The target is a bacterial cytosine methyltransferase: MDNYHNLPQKKEIRRTLRNTLTPAEATLWKALKGGQLTGRKFRRQHSAGAYILDFYCPEERLAIELDGAGHYTVSGNQHDAARTAYLNTLGIRVIRFENKLIWSALESVLQTIESKFHLI

The starting antibody Fv, with heavy (HC) and light (LC) chains each numbered sequentially: VH: QVQLVQSGAEVKKPGSSVKVSCKASGGSIDSGPISWVRQAPGQGLEYLGEVMPLLGETNYNKKFKGRVTITADKSTSTAYMELSSLRSEDTAVYYCARLNTGLSLKPYTEAYWGQGTMVTVSS VL: DVVMTQSPLSLPVTLGQPASISCRSSQSLLTYYGESLLNWFQQRPGQSPRRLIYKVSDRDSGVPDRFSGSGSGTDFTLKISRVEAEDVGVYYCMQSTYQPPTFGQGTKLEIK

Here is the predicted structure of the unmutated complex.
């Protein structure tokens, strides 16, 4: 087991980042917190290796990330692919949503997240 | 008030393909998976597969593996089901549906079905 | 695939009397979340199916309270406390715990 999750030095950085949410992240968090989505607990701004994940469910090993409009640059797309590949080596599944979906289709976002949960 | 409106009835010859459309009206197909279910004359219901429009992911019933292709076009709020290598036993009414038969969601998630598309396969 | 077996397949009922439809699955439908994903659909003559009940006992919006669902594990029941003329049609149970989702054969409810 690697215990690089929640290392002491990174714990302090994570506390600072947890208090800085975009409006879209805050909206999604209100719907995920407290196990509201079928009893699965999410953490926000969770450290996994070199990356900070927007939302992470340990029980499902599932990361949720919100992408802004500028995320479609060439550099941003390549970064996303490398980030996903790295997280996959840690056994972490990643799904991403555009920020605008939080405003236009929150129910669909939540249903999609739930559909990735293991039923058995 | 969301409606799923399907394309019209089709008559096809064995060996050909059919592509049925399913347009969401009064809402978006992004609201969750769109499933396809068929019903042969006088028979029960049979699940074909689904697409998750937000992710573009699909799930297919193995019985139809290789013959069914399900897609979604978010810009037109339309899902499609294509069935290839048609046989006479594929004669059925084909429904698109938002079944919403998974775990609880917030807020309450409604289920709704298209009107059905009769596909007749005969020589 | 999970086999869903309905009983009876034909159900003639007198108006105002109760009706009961059984659905049995070939394996438990219980999920990790403590819910069983057993659903009931109604198909009136000449119409598309309509969801009545999801998660065993949760009534869909606009479904009269004379419809109720119950059961656990592999045995499930749909009850209609007092059958009305508009209840004529075919009723299907469907499991969505396992892929692919599978339907029972259907139960045709008719008025005597």

All structures and binding outcomes here are computed predictions, not measurements.

## Design 1: LC T31I

With LC T31I, the binder's hold is predicted to loosen relative to the start, our current lead. This CDR-L1 threonine rests against target L119. Isoleucine trades its hydroxyl for more bulk, which may fit poorly, but the model cannot place the variant reliably.

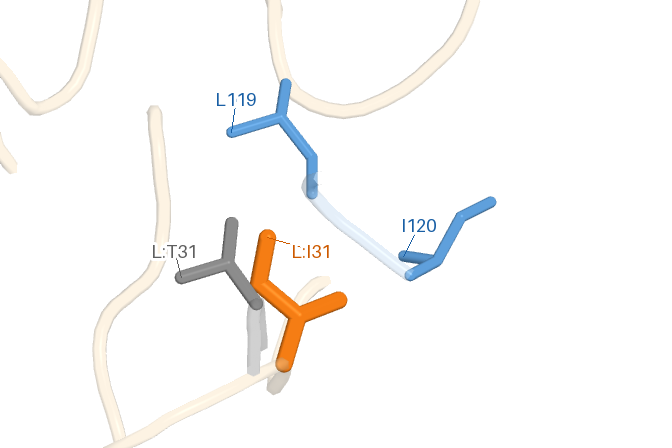
LC T31I overlaid on the earlier pose, with the old side chain gray, the new one orange and target L119 and I120 blue. Each close-up shows one of several predicted models, with close polar atoms joined by dashes; some don't hold up in repeat predictions, and the text doesn't count them.

## Design 2: HC L103H

Versus the current lead, HC L103H is predicted to be the weaker binder. The CDR-H3 leucine lies against target T38 and L119, whereas histidine yields no dependable complex. A flat, polar ring is plausibly a poor substitute for that aliphatic contact.

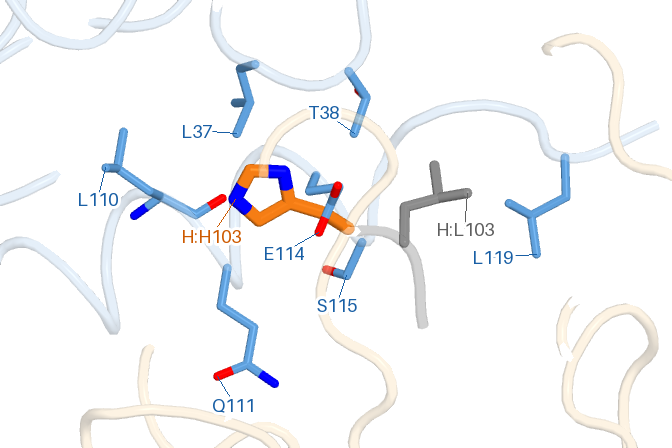
HC L103H overlaid on the earlier pose, near target T38, E114 and L119.

## Design 3: LC Y33R

LC Y33R comes out looser than the current lead in the prediction. The tyrosine contacts target T38, R40, F117 and L119 and hydrogen-bonds to R40 and E60. The variant has no convincing placement, perhaps because arginine gives up the ring and brings positive charge beside target R40.

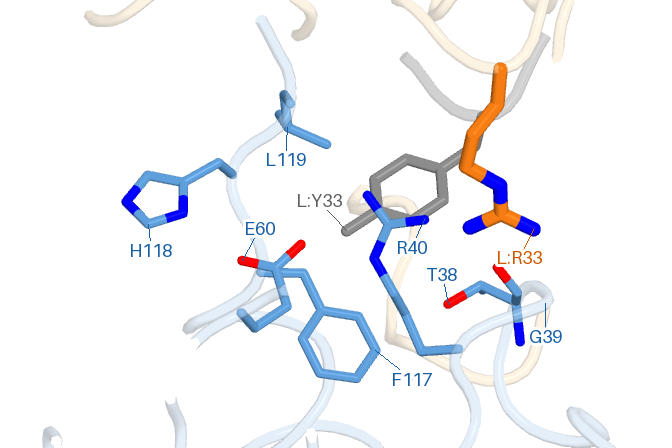
LC Y33R overlaid on the earlier pose, among target R40, E60 and F117.

## Design 4: LC T97R

The model says LC T97R weakens the interface. This CDR-L3 threonine only grazes target L119 and I120, yet arginine leaves the docking uncertain. A long, charged side chain may be hard to accommodate beside that hydrophobic pair.

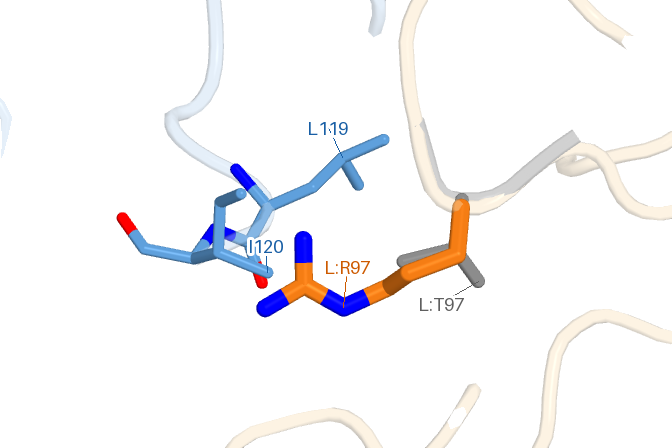
LC T97R overlaid on the earlier pose, beside target L119 and I120.

## Design 5: CDR-H3 and CDR-L1

With HC N100L + HC K106G + HC P107A + LC Y32F, the hold is expected to loosen. HC N100 and K106 brush target Q111 and E107 respectively, while HC P107 has no lasting contact. LC Y32 lies along target H118, L119 and I120 and hydrogen-bonds to the I120 backbone, which phenylalanine's side chain cannot do. No reliable complex emerges, and no single swap can be blamed.

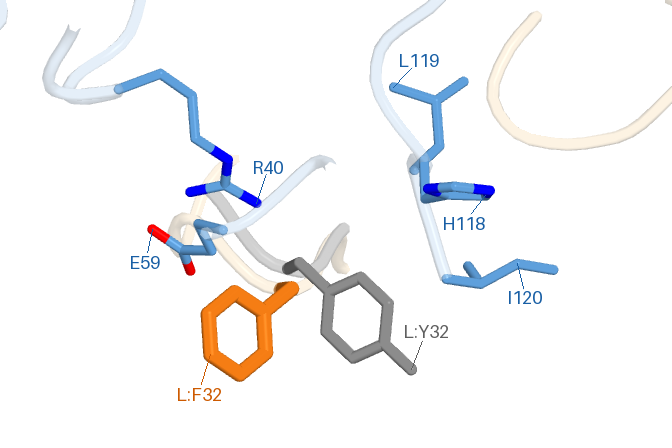
LC Y32F overlaid on the earlier pose, near target H118, L119 and I120.

## Design 6: Polar swaps across the loops

Versus the current lead, HC S31D + HC L54Q + HC L103H + LC Y33Q is modelled as the weaker binder. HC S31 only skims target S108 and Q111, but HC L54 nestles against target F97, L101, S108 and V109. Replacing both leucines and the tyrosine probably sacrifices hydrophobic packing, though the new contacts cannot be trusted. HC L103H was already unfavorable alone.

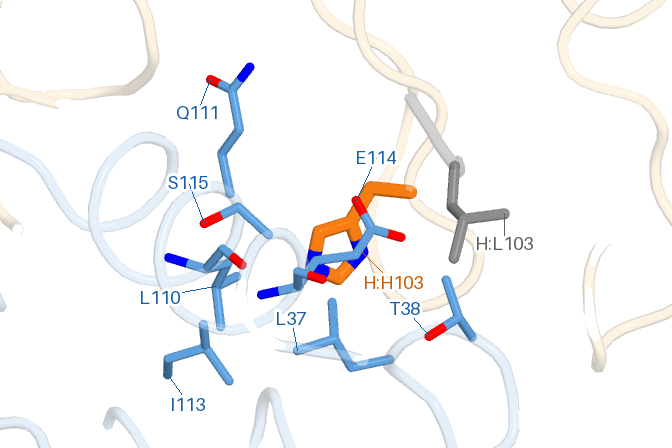
HC L103H overlaid on the earlier pose, near target T38, Q111 and E114.

## Design 7: LC Y32R

LC Y32R is predicted to bind far more tightly, and becomes the current lead. Arginine keeps tyrosine's packing against target L119 and I120 and the hydrogen bonds to their backbone. It drops the target H118 contact but forms a salt bridge with target E60, which may outweigh the nearby like charge of target R40. Elsewhere, HC L55 gains contact with target K116.

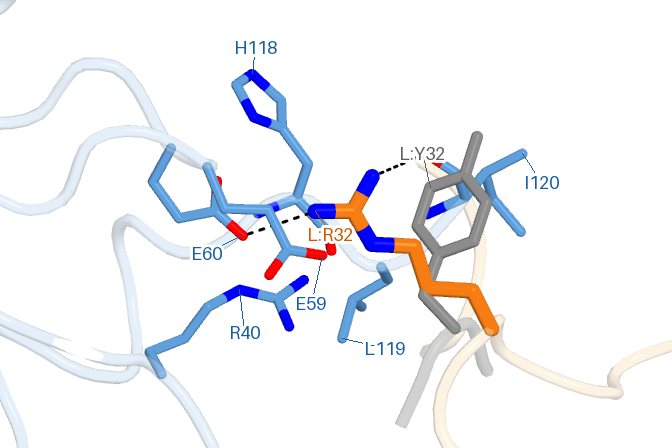
LC Y32R with target R40, E60, L119 and I120.

## Design 8: CDR-H2 and CDR-H3

The model says HC M52L + HC L99P + HC T101S + HC Y108R strengthens the interface, so all four carry forward. Where HC Y108 had no stable contact, arginine reaches target Q111 and forms a salt bridge with target E107. HC residue 52 moves its packing from target K116 to S115, while HC 99 and 101 remain without steady partners.

HC G32 also gains a backbone hydrogen bond to target S108, and HC P33 and R98 engage target Q111. The new charge pair is an attractive explanation, but the swaps were not separated.

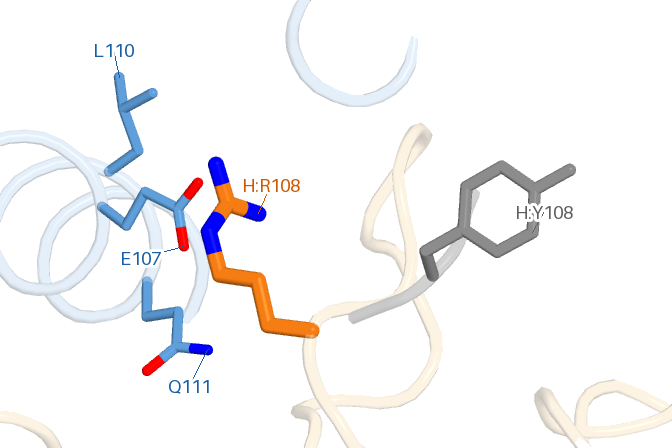
HC Y108R near target E107 and Q111, with the old binder overlaid on the new pose.

## Design 9: HC T58S

With HC T58S, the hold is predicted to tighten, making this the current lead. Neither threonine nor serine at this CDR-H2 position consistently touches the target, and HC L105 loses its contact with target T38. The contacts do not explain the gain.

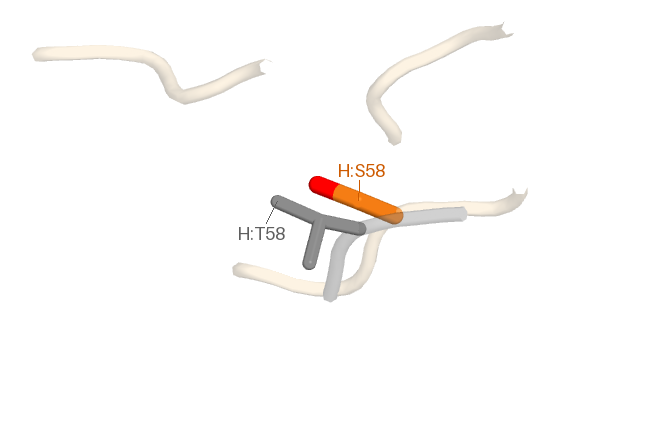
HC T58S, with no target residue close enough to draw.

## Design 10: CDR-H2, CDR-H3 and CDR-L3

Versus the current lead, HC E57D + HC S104G + HC E110L + LC P101N is predicted to be much weaker. The shorter HC D57 retains the salt bridge to target K116, HC G104 loses a glancing contact with target E114, and the other two positions have no steady partner before or after.

The binder shifts, gaining HC contacts around target S115 and K116 while LC R32 loses its packing against target L119 and I120. That trade may be the cost, though its source is unclear.

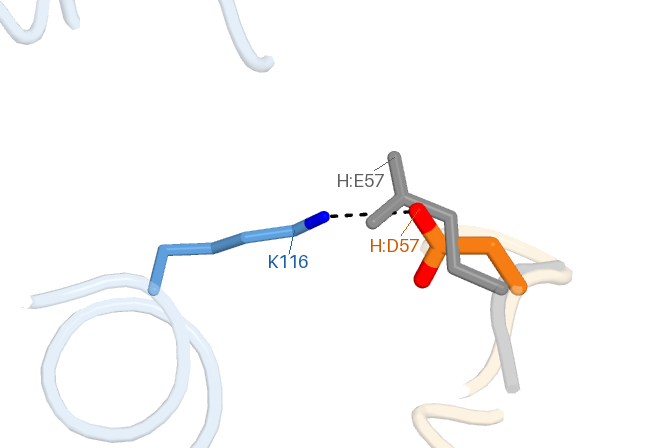
HC E57D beside target K116.

## Design 11: CDR-H1, CDR-H3 and CDR-L1

HC I29E + HC P33M + HC S104I + LC R32K is modelled as looser than the current lead. HC E29 picks up faint contacts around target A105, and HC 104 still only brushes target E114. Methionine barely reaches target Q111, where HC P33 sat snugly. The HC G32 bond to target S108 and the HC L55 contact with target K116 disappear, although HC L105 regains target T38.

LC K32 forms a salt bridge with target E60, which the current lead's arginine no longer makes, but lacks the hydrogen bond to the target I120 backbone. That charge pair apparently cannot offset the combined losses.

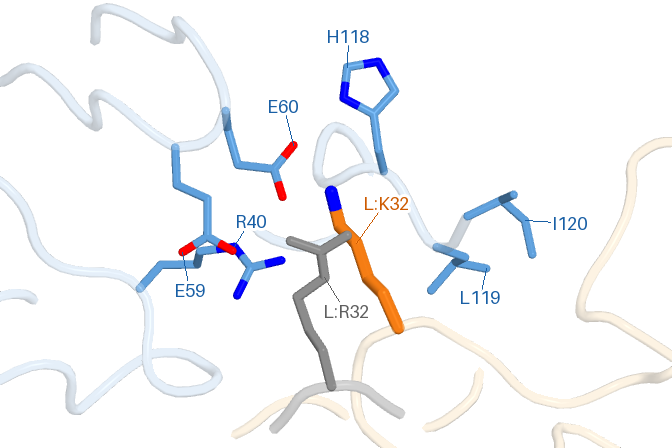
LC R32K with target R40, E60, L119 and I120.

## Design 12: HC I34L

The model says HC I34L leaves the interface about as strong, and the swap is not kept. Neither isomer makes a persistent target contact from this CDR-H1 position, consistent with a neutral result.

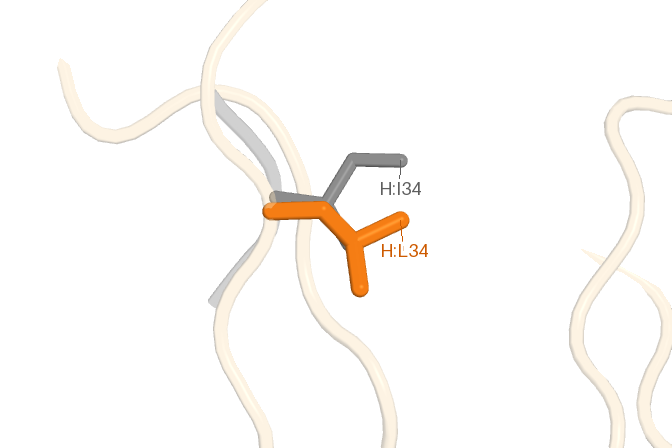
HC I34L, with no target residue near enough to show.

## Design 13: CDR-H3, CDR-L1 and CDR-L3

With HC R108Y + LC T31L + LC R32Y + LC Q99L, the hold is expected to loosen greatly. LC T31 only grazes target I120 and LC Q99 has no regular partner, so suspicion falls on removing the arginines that engage target E107 and the L119–I120 tail. That remains an inference, since the variant cannot be placed reliably and a hydrophobic swap at LC 31 also hurt earlier.

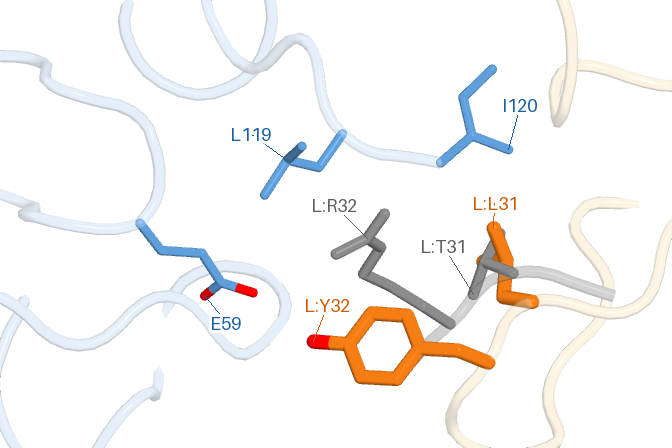
LC R32Y + LC T31L overlaid on the earlier pose, near target E59, L119 and I120.

## Design 14: The HC loops

Versus the current lead, HC D30I + HC G32V + HC L54Y + HC L103M is predicted to be a far weaker binder. No trustworthy complex results. HC D30 is by now marginal, but valine could disturb the HC G32 backbone bond to target S108, and tyrosine may crowd the patch around target F97 and L101. Methionine also replaces the leucine against target T38, so the cause is unresolved.

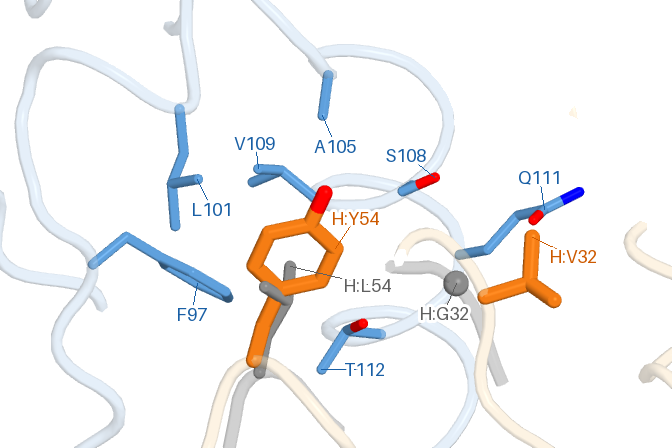
HC L54Y + HC G32V with target F97, L101, S108 and V109.

## What this target wants

The best overall is design 9, predicted to bind far better than the start, with a confidently modelled interface. It carries LC Y32R + HC M52L + HC T58S + HC L99P + HC T101S + HC Y108R.

Its sequence: VH: QVQLVQSGAEVKKPGSSVKVSCKASGGSIDSGPISWVRQAPGQGLEYLGEVLPLLGESNYNKKFKGRVTITADKSTSTAYMELSSLRSEDTAVYYCARPNSGLSLKPRTEAYWGQGTMVTVSS VL: DVVMTQSPLSLPVTLGQPASISCRSSQSLLTRYGESLLNWFQQRPGQSPRRLIYKVSDRDSGVPDRFSGSGSGTDFTLKISRVEAEDVGVYYCMQSTYQPPTFGQGTKLEIK

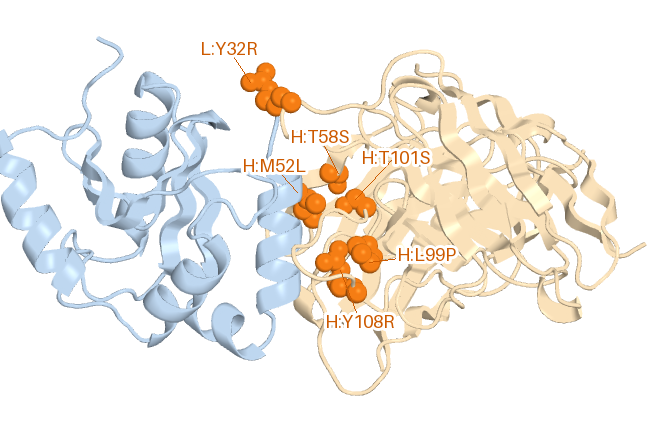
The final complex, with the target pale blue, the binder pale orange and side chains that differ from the start as orange spheres.

At the target's L119–I120 tail, the predictions favor arginine at LC 32, combining packing with a hydrogen bond to the backbone; this is the largest gain traced to one swap. LC T97 and Y98 also meet target I120, while tyrosine at LC 33 now hydrogen-bonds to target R40 and E59.

On the HC side, they favor leucines at 54 and 55 over the hydrophobic patch around target F97, and at 103 and 105 against target T38 and Q36. Along the target helix, the favored arrangement has compact HC G32 and P33 beside target S108 and Q111, and HC L52 against target S115. Complementary charges flank these: HC R108 with target E107, and HC E57 with target K116. Most of these preferences rest on contacts and grouped swaps.

The predictions disfavor histidine at HC 103, isoleucine at LC 31 and arginine at LC 33 or 97. Less certainly, they argue against polar or bulky replacements for HC L54 and larger side chains at HC 32 and 33.